Target, a macrophage migration inhibitory factor homolog from Haliotis: MSVVTVYTNQPLAKVPREFQGALTSLVQKGVQASREVVMVRVCSDENMTMGGNFHPCVFATLETSAKLSTAMCGEVLSQLEDFLHTKLQVPTNRILIRLIPVESHLSCFPSQQQHLNIVGS

Starting binder: SIAETRYFIRKTQRRRRETKRALRQVQRKLRQVRQLIRQYEGQGDEQLMRQLRQQERDLERDERMDKAVLRMNRARLRQLKRKLRRLIAAS

Predicted complex (target, then binder):
Amino acid sequence: MSVVTVYTNQPLAKVPREFQGALTSLVQKGVQASREVVMVRVCSDENMTMGGNFHPCVFATLETSAKLSTAMCGEVLSQLEDFLHTKLQVPTNRILIRLIPVESHLSCFPSQQQHLNIVGS
Amino acid sequence: SIAETRYFIRKTQRRRRETKRALRQVQRKLRQVRQLIRQYEGQGDEQLMRQLRQQERDLERDERMDKAVLRMNRARLRQLKRKLRRLIAAS
């Protein structure tokens, strides 16, 4: 299970049509999971500041039960930063990303096959 | 842009250096765990051996993952350097 949430004060018009699909693919590859257990949330037009000003900024979280090495965490965060910078036209020093580990028993997955396996272990 | 592409090249080079350091650390820990497994093998402490084998599996996973990250960093650098050459030639 993985959920990426993107909050930005950029308007919806600045979110390209391919944004959610491309972000899903990025997370799928980074956490080595199927697309069916990756959720993407995009919240444009947010009333938010960074450093006390309203210039374009992004706050994103990636919540995942995937077990990632330190180097893979850094790589995923780096790819997310590049993606958000490029796709939303936000300077990298105004992008905040948090990776949040989630124990798999603390989430309910939409896949029935996966839920059955988790209960049995 | 040329400046943006140079930024990503420098960033990816930093990522590659960091990944190499992380991989070396994982490999050092893996050698230590394997030495402990050899030391205590056959001494009948099944709980200790299960813990050590689990640590070994986790570190082997991390090693594979870090090696994959290095391959990604190298491929990304090649892609970015080709892009930079095209941008300079077009300017």

All structures and binding changes described here were computed, and none was confirmed by measurement.

## Trial 1: positions 4 and 19

The starting binder, the first template for edits, received E to I at position 4 and T to I at position 19, both in helix 1. E4 had grazed target H85 and T86, and T19 had rested on target A71. Introducing the pair lowered the predicted affinity. Neither isoleucine packed well: I4 only brushed target H85, and I19 left target A71 for a faint contact with E75. The added hydrophobic bulk apparently found little to cover.

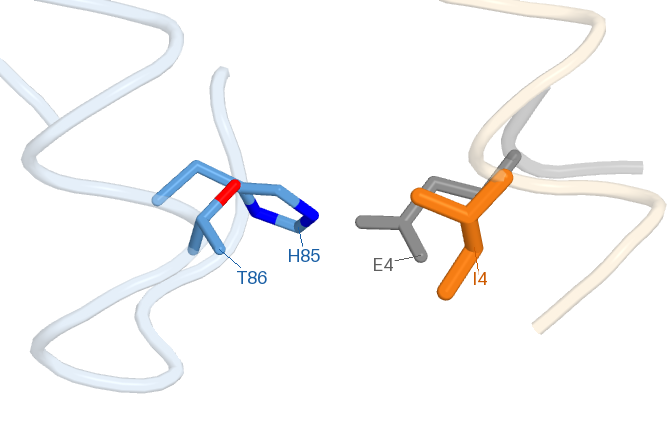
E to I at position 4 near target H85 and T86, with the old side chain gray, the new one orange and target residues blue. Here and below, any dashes link polar atoms that lie close in one sampled model; the text follows the consensus of the predictions, so the two can differ.

## Trial 2: position 22

The edit was A to L at position 22 in helix 1, where alanine had barely reached target A71. Predicted affinity improved, and the variant became the template. L22 packed against target T70 and A71, so the longer nonpolar side chain probably filled a gap beside that helix.

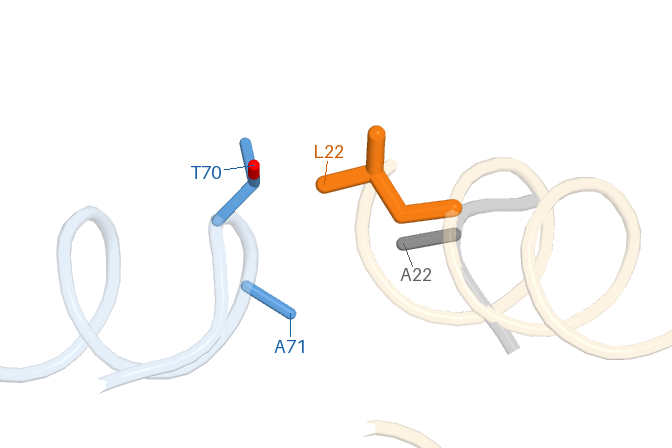
A to L at position 22, with target T70 and A71.

## Trial 3: position 15

The edit was R to A at position 15 in helix 1. R15 had formed a salt bridge with target E75, hydrogen-bonded to the A71 backbone and lain against G74 and S78. Of the two designs, the template was the better predicted binder. A15 made no lasting contact, suggesting that arginine's reach and charge both suited this site.

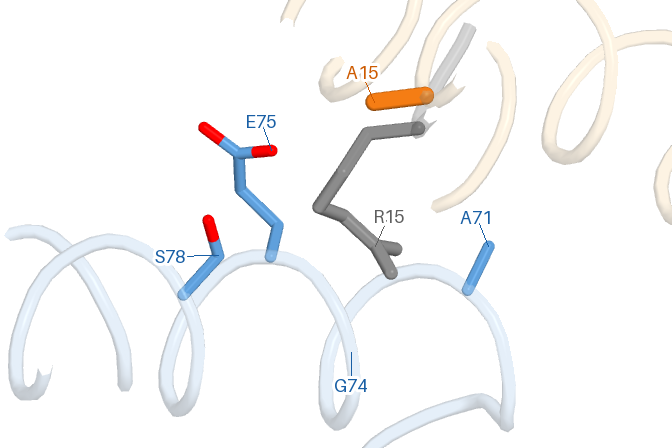
R to A at position 15, with target A71, G74, E75 and S78.

## Trial 4: positions 7 and 61

The edits were Y to L at position 7 in helix 1 and R to Y at position 61 in helix 2. Y7 had skimmed target T92, and R61 had packed against target K67. The variant was expected to fall far behind the template. It could not be placed on the target with confidence, leaving no reliable contacts to explain the drop.

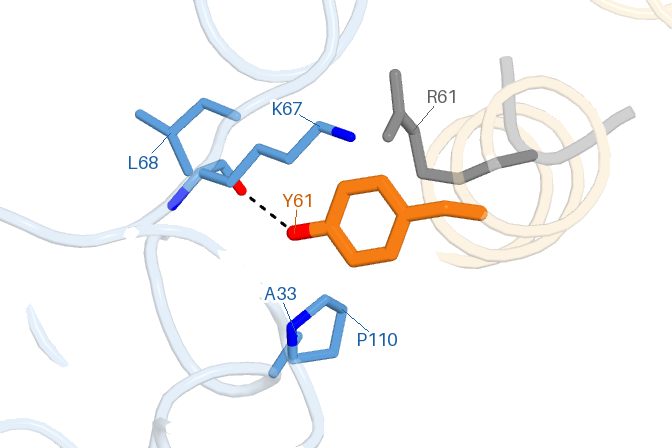
R to Y at position 61, with target A33, K67, L68 and P110.

## Trial 5: positions 36 and 65

The edits were L to Q at position 36 in helix 1, off the interface, and M to Q at position 65 in helix 2. M65 had packed against target L68, S69 and M72. Introducing them raised the predicted affinity, and both were carried forward. Q65 still packed against target L68 and M72, while adding hydrogen bonds to the K67 and S69 backbone and the S69 side chain. Q36 touched no target residue. An amide satisfying the exposed loop backbone was the likelier cause, though it was not tried alone.

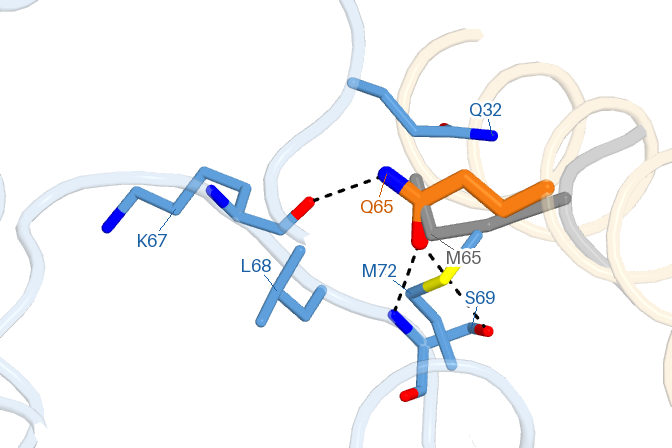
M to Q at position 65, with target Q32, K67, L68, S69 and M72.

## Trial 6: positions 15 and 61

The edits were R to Y at position 15 and R to S at position 61. R15 had engaged the target from A71 to S78, and R61 had lain along target K67. Predicted affinity declined from the template. Y15 covered target G74 and S78 but lacked the salt bridge and backbone hydrogen bond, and S61 lost contact. As in trial 3, the result fitted a need for positive charge near target E75, although either edit could have contributed.

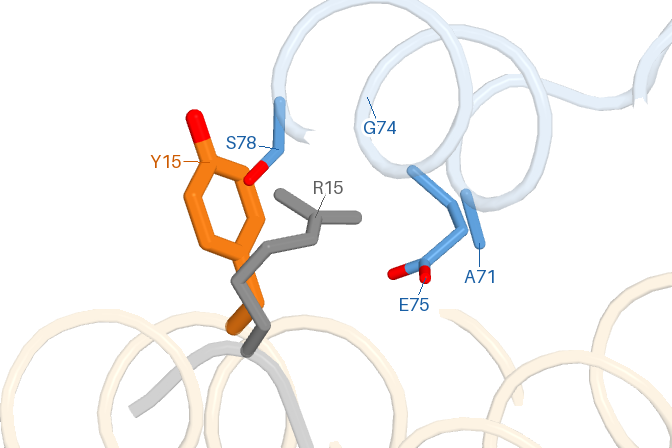
R to Y at position 15, with target A71, G74, E75 and S78.

## Trial 7: positions 65 and 72

Helix 2 received Q to Y at position 65 and M to N at position 72. Q65 had hydrogen-bonded to target K67 and S69, and binder M72 had packed against the target's own M72. Between variant and template, the prediction favored the template by far. Y65 touched target Q32, S69 and M72 without those hydrogen bonds, and N72 merely grazed target E75. Losing polar anchoring and methionine packing together plausibly explained the large drop.

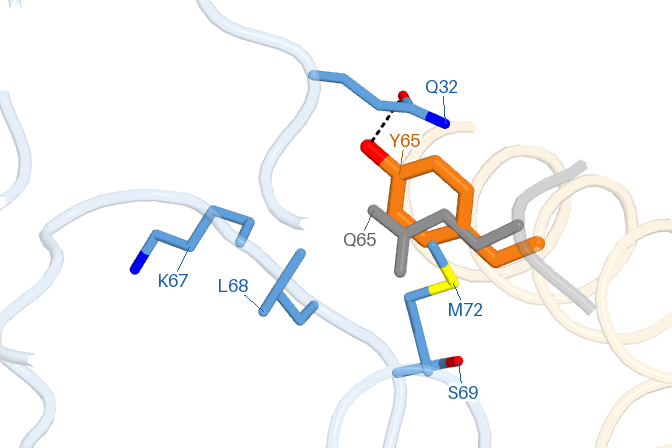
Q to Y at position 65, with target Q32, K67, L68, S69 and M72.

## Trial 8: positions 4 and 68

The edits were E to Y at position 4 and A to L at position 68 in helix 2. E4 had hydrogen-bonded to target H85, while A68 had no stable contact. The variant was expected to come out ahead, and it became the template. Y4 packed against target H85 and T92, and L68 against target Q32 and M72. Binder Y7 and F8 also gained contacts with target E81, though binder K11 lost its salt bridge to target D82. Broader packing at either site or both probably helped.

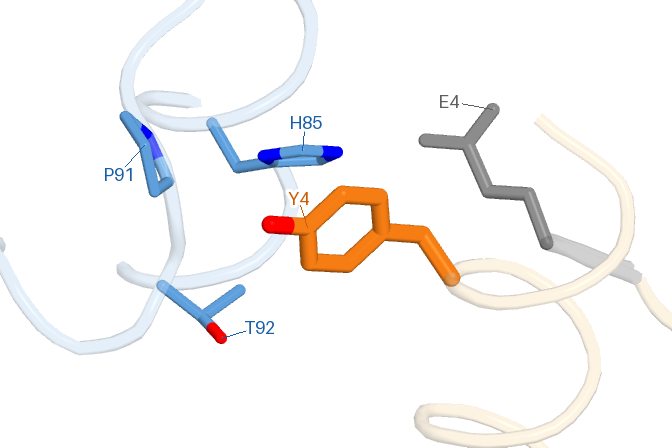
E to Y at position 4, with target H85, P91 and T92.

## Trial 9: positions 4 and 7

The edits were Y to E at position 4 and Y to R at position 7. Y4 had covered target H85 and T92, and Y7 had contacted target E81 and T92, hydrogen-bonding to the former. Introducing the pair reduced the predicted affinity. E4 regained its hydrogen bond to target H85, but R7 found no partner. This patch seemed to prefer aromatic cover to charged side chains.

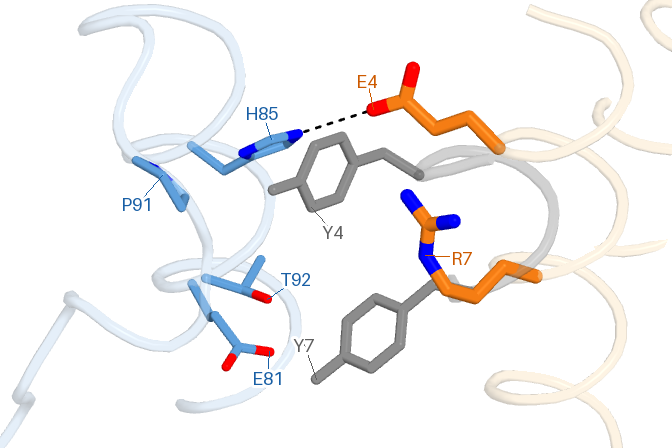
Y to E at position 4 and Y to R at position 7, with target E81, H85, P91 and T92.

## Trial 10: positions 8 and 76

The edits were F to L at position 8 in helix 1 and R to F at position 76 in helix 2. F8 had packed against target E81, D82, H85 and T92. R76 had formed salt bridges with target E75 and D82 and contacted S78 and Q79. Predicted affinity fell below the template's. L8 only brushed target D82, F76 made no lasting contact, and binder Y4 and Y7 slipped off target T92. The F8 ring may have supported its aromatic neighbors, but the lost charge was another possible cause.

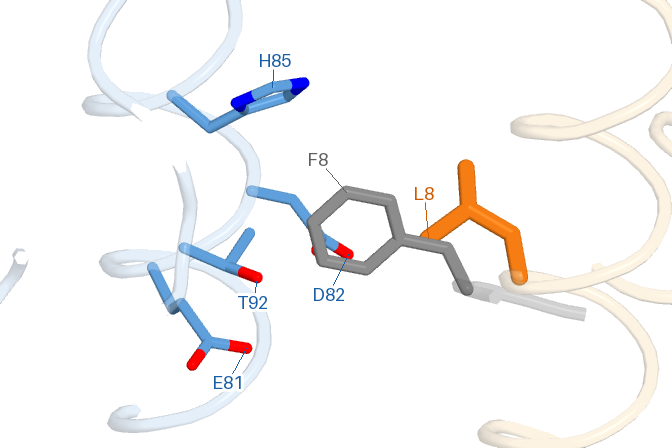
F to L at position 8, with target E81, D82, H85 and T92.

## Trial 11: positions 14 and 75

The edits were R to A at position 14 in helix 1 and A to R at position 75 in helix 2, neither in steady contact with the target. Neither design was clearly the better predicted binder, so the template stayed. The new residues also remained off the interface, and binder L68 lost contact with target Q32 at no evident cost.

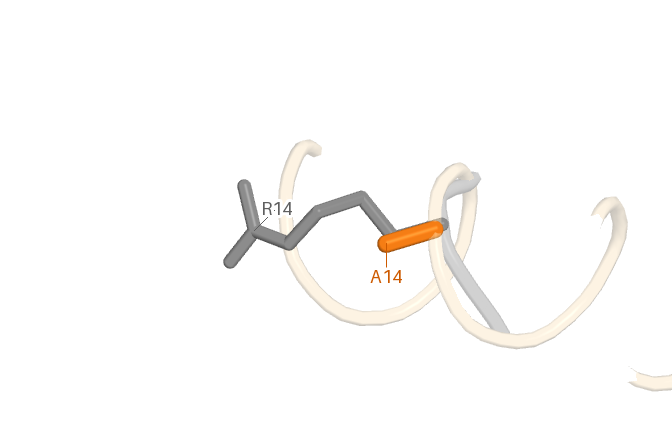
R to A at position 14, with no target residue near enough to draw.

## Trial 12: position 41

The edit was E to A at position 41, in a binder loop clear of the target. The variant was expected to finish about level with the template, which was kept. A41 likewise touched no target residue, so the charge there probably mattered little.

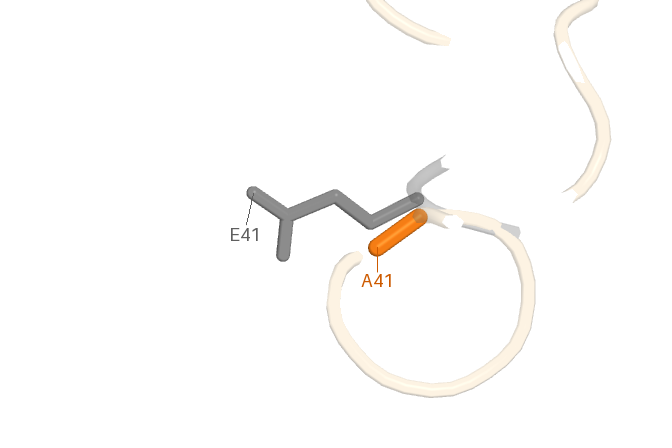
E to A at position 41, with no target residue in range.

## Trial 13: positions 62 and 79

Helix 2 received D to S at position 62 and Q to R at position 79. D62 had rested against target S69, and binder Q79 had no steady partner. Introducing both left the predicted affinity about the same, and neither was kept. S62 still grazed target S69, while R79 made no contact, suggesting that an acid was not essential at 62.

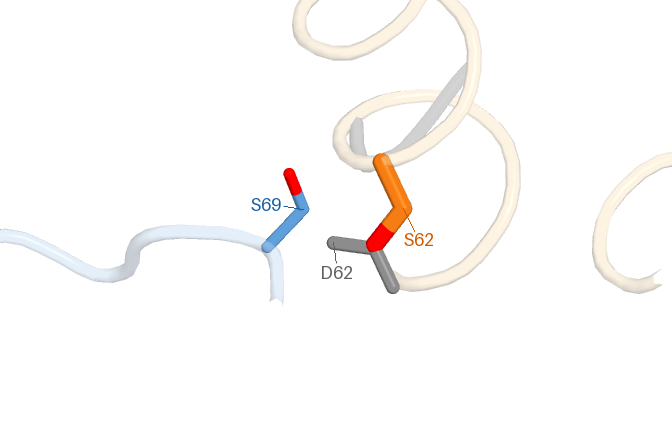
D to S at position 62, with target S69.

## Trial 14: positions 8 and 61

The edits were F to N at position 8 and R to A at position 61. F8 had spanned target E81, D82, H85 and T92, and R61 had touched target K67. The prediction was a decline from the template. N8 scarcely reached target D82, A61 lost contact, and binder Y4 and Y7 again left target T92. The echo of trial 10 pointed toward the missing ring, without excluding a role for R61.

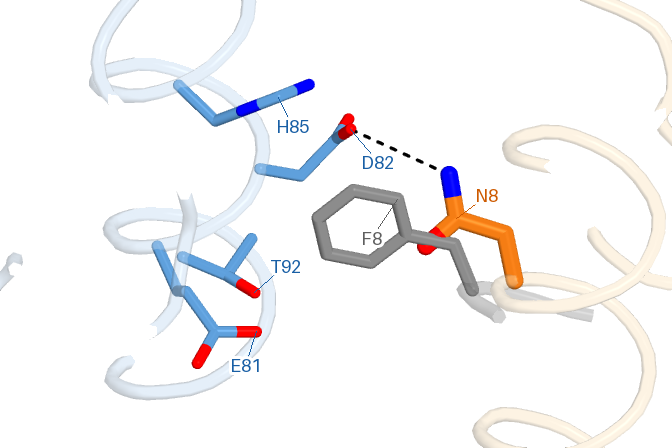
F to N at position 8, with target E81, D82, H85 and T92.

## Trial 15: position 60

The edit was E to Q at position 60 in helix 2, which had no lasting target contact. The prediction could not separate the two designs, and the template stayed. Q60 also remained off the interface, which probably explained why removing the charge changed little.

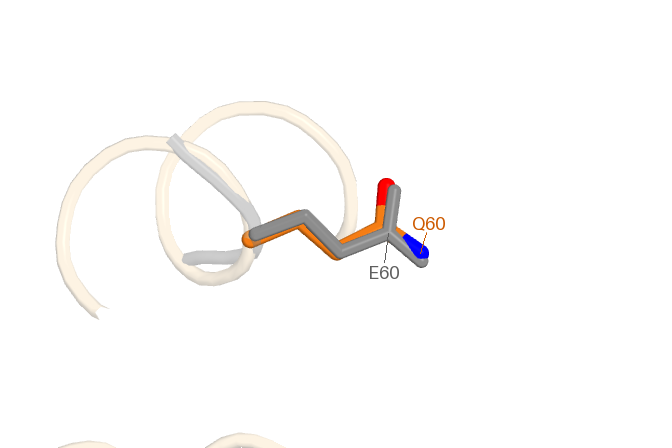
E to Q at position 60, with no target residue close enough to show.

## Trial 16: positions 7 and 76

The edits were Y to K at position 7 and R to N at position 76. Y7 had contacted target E81 and T92, and R76 had bridged target E75 and D82. The variant was expected to come out roughly even, and the template was retained. K7 made no steady contact, N76 only skimmed target E75 and Q79, and binder Y4 and F8 lost some packing. The contacts did not explain this tolerance. It hinted that positions 4 and 8 had mattered more in trials 9 and 10.

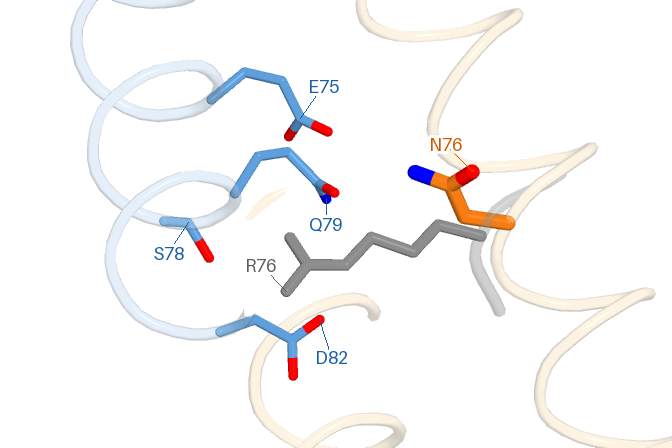
R to N at position 76, with target E75, S78, Q79 and D82.

## Trial 17: positions 7 and 62

The edits were Y to F at position 7 and D to R at position 62. Y7 had hydrogen-bonded to target E81 and packed against T92, and D62 had touched target S69. Introducing the pair sharply lowered the predicted affinity. F7 lost the hydrogen bond and barely met target T92, while R62 still packed against target S69. These changes hardly explained so large a fall. Since Y7 had seemed dispensable in trial 16, repulsion between R62 and nearby target K67 was one possibility.

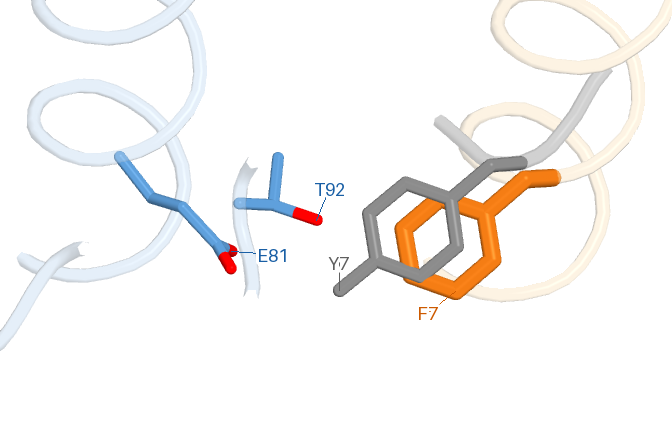
Y to F at position 7, with target E81 and T92.

## Final design

The best design was the template from trial 8, carrying Y4, L22, Q36, Q65 and L68. It had a confidently modelled interface and was predicted to bind far better than the start.

Final sequence: SIAYTRYFIRKTQRRRRETKRLLRQVQRKLRQVRQQIRQYEGQGDEQLMRQLRQQERDLERDERQDKLVLRMNRARLRQLKRKLRRLIAAS

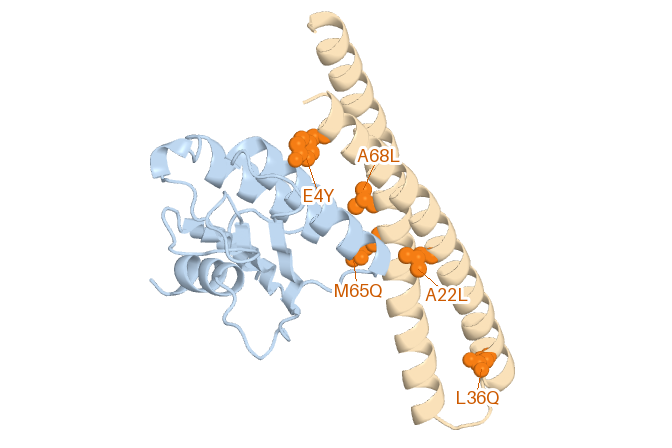
The final complex, with the target pale blue, the binder pale orange and side chains that differ from the start as orange spheres.

The predictions favored a binder that gripped the target's helix from T70 to H85 and the loops flanking it. Edits made alone gave the clearest evidence: arginine at binder position 15 to pair with target E75 and nearby backbone, and leucine at 22 to cover target T70 and A71. Paired edits supported glutamine at 65 for the target's K67 to S69 loop, leucine at 68 and methionine at 72 against target M72, and aromatic rings at 4 and 8 over target H85 and T92.

Binder Y7 and R76 appeared replaceable despite their contacts, and changes away from the interface generally mattered little. The predictions argued against removing R15, shrinking F8, giving up the hydrogen bonds of Q65 and, less certainly, replacing R61 or placing arginine at 62.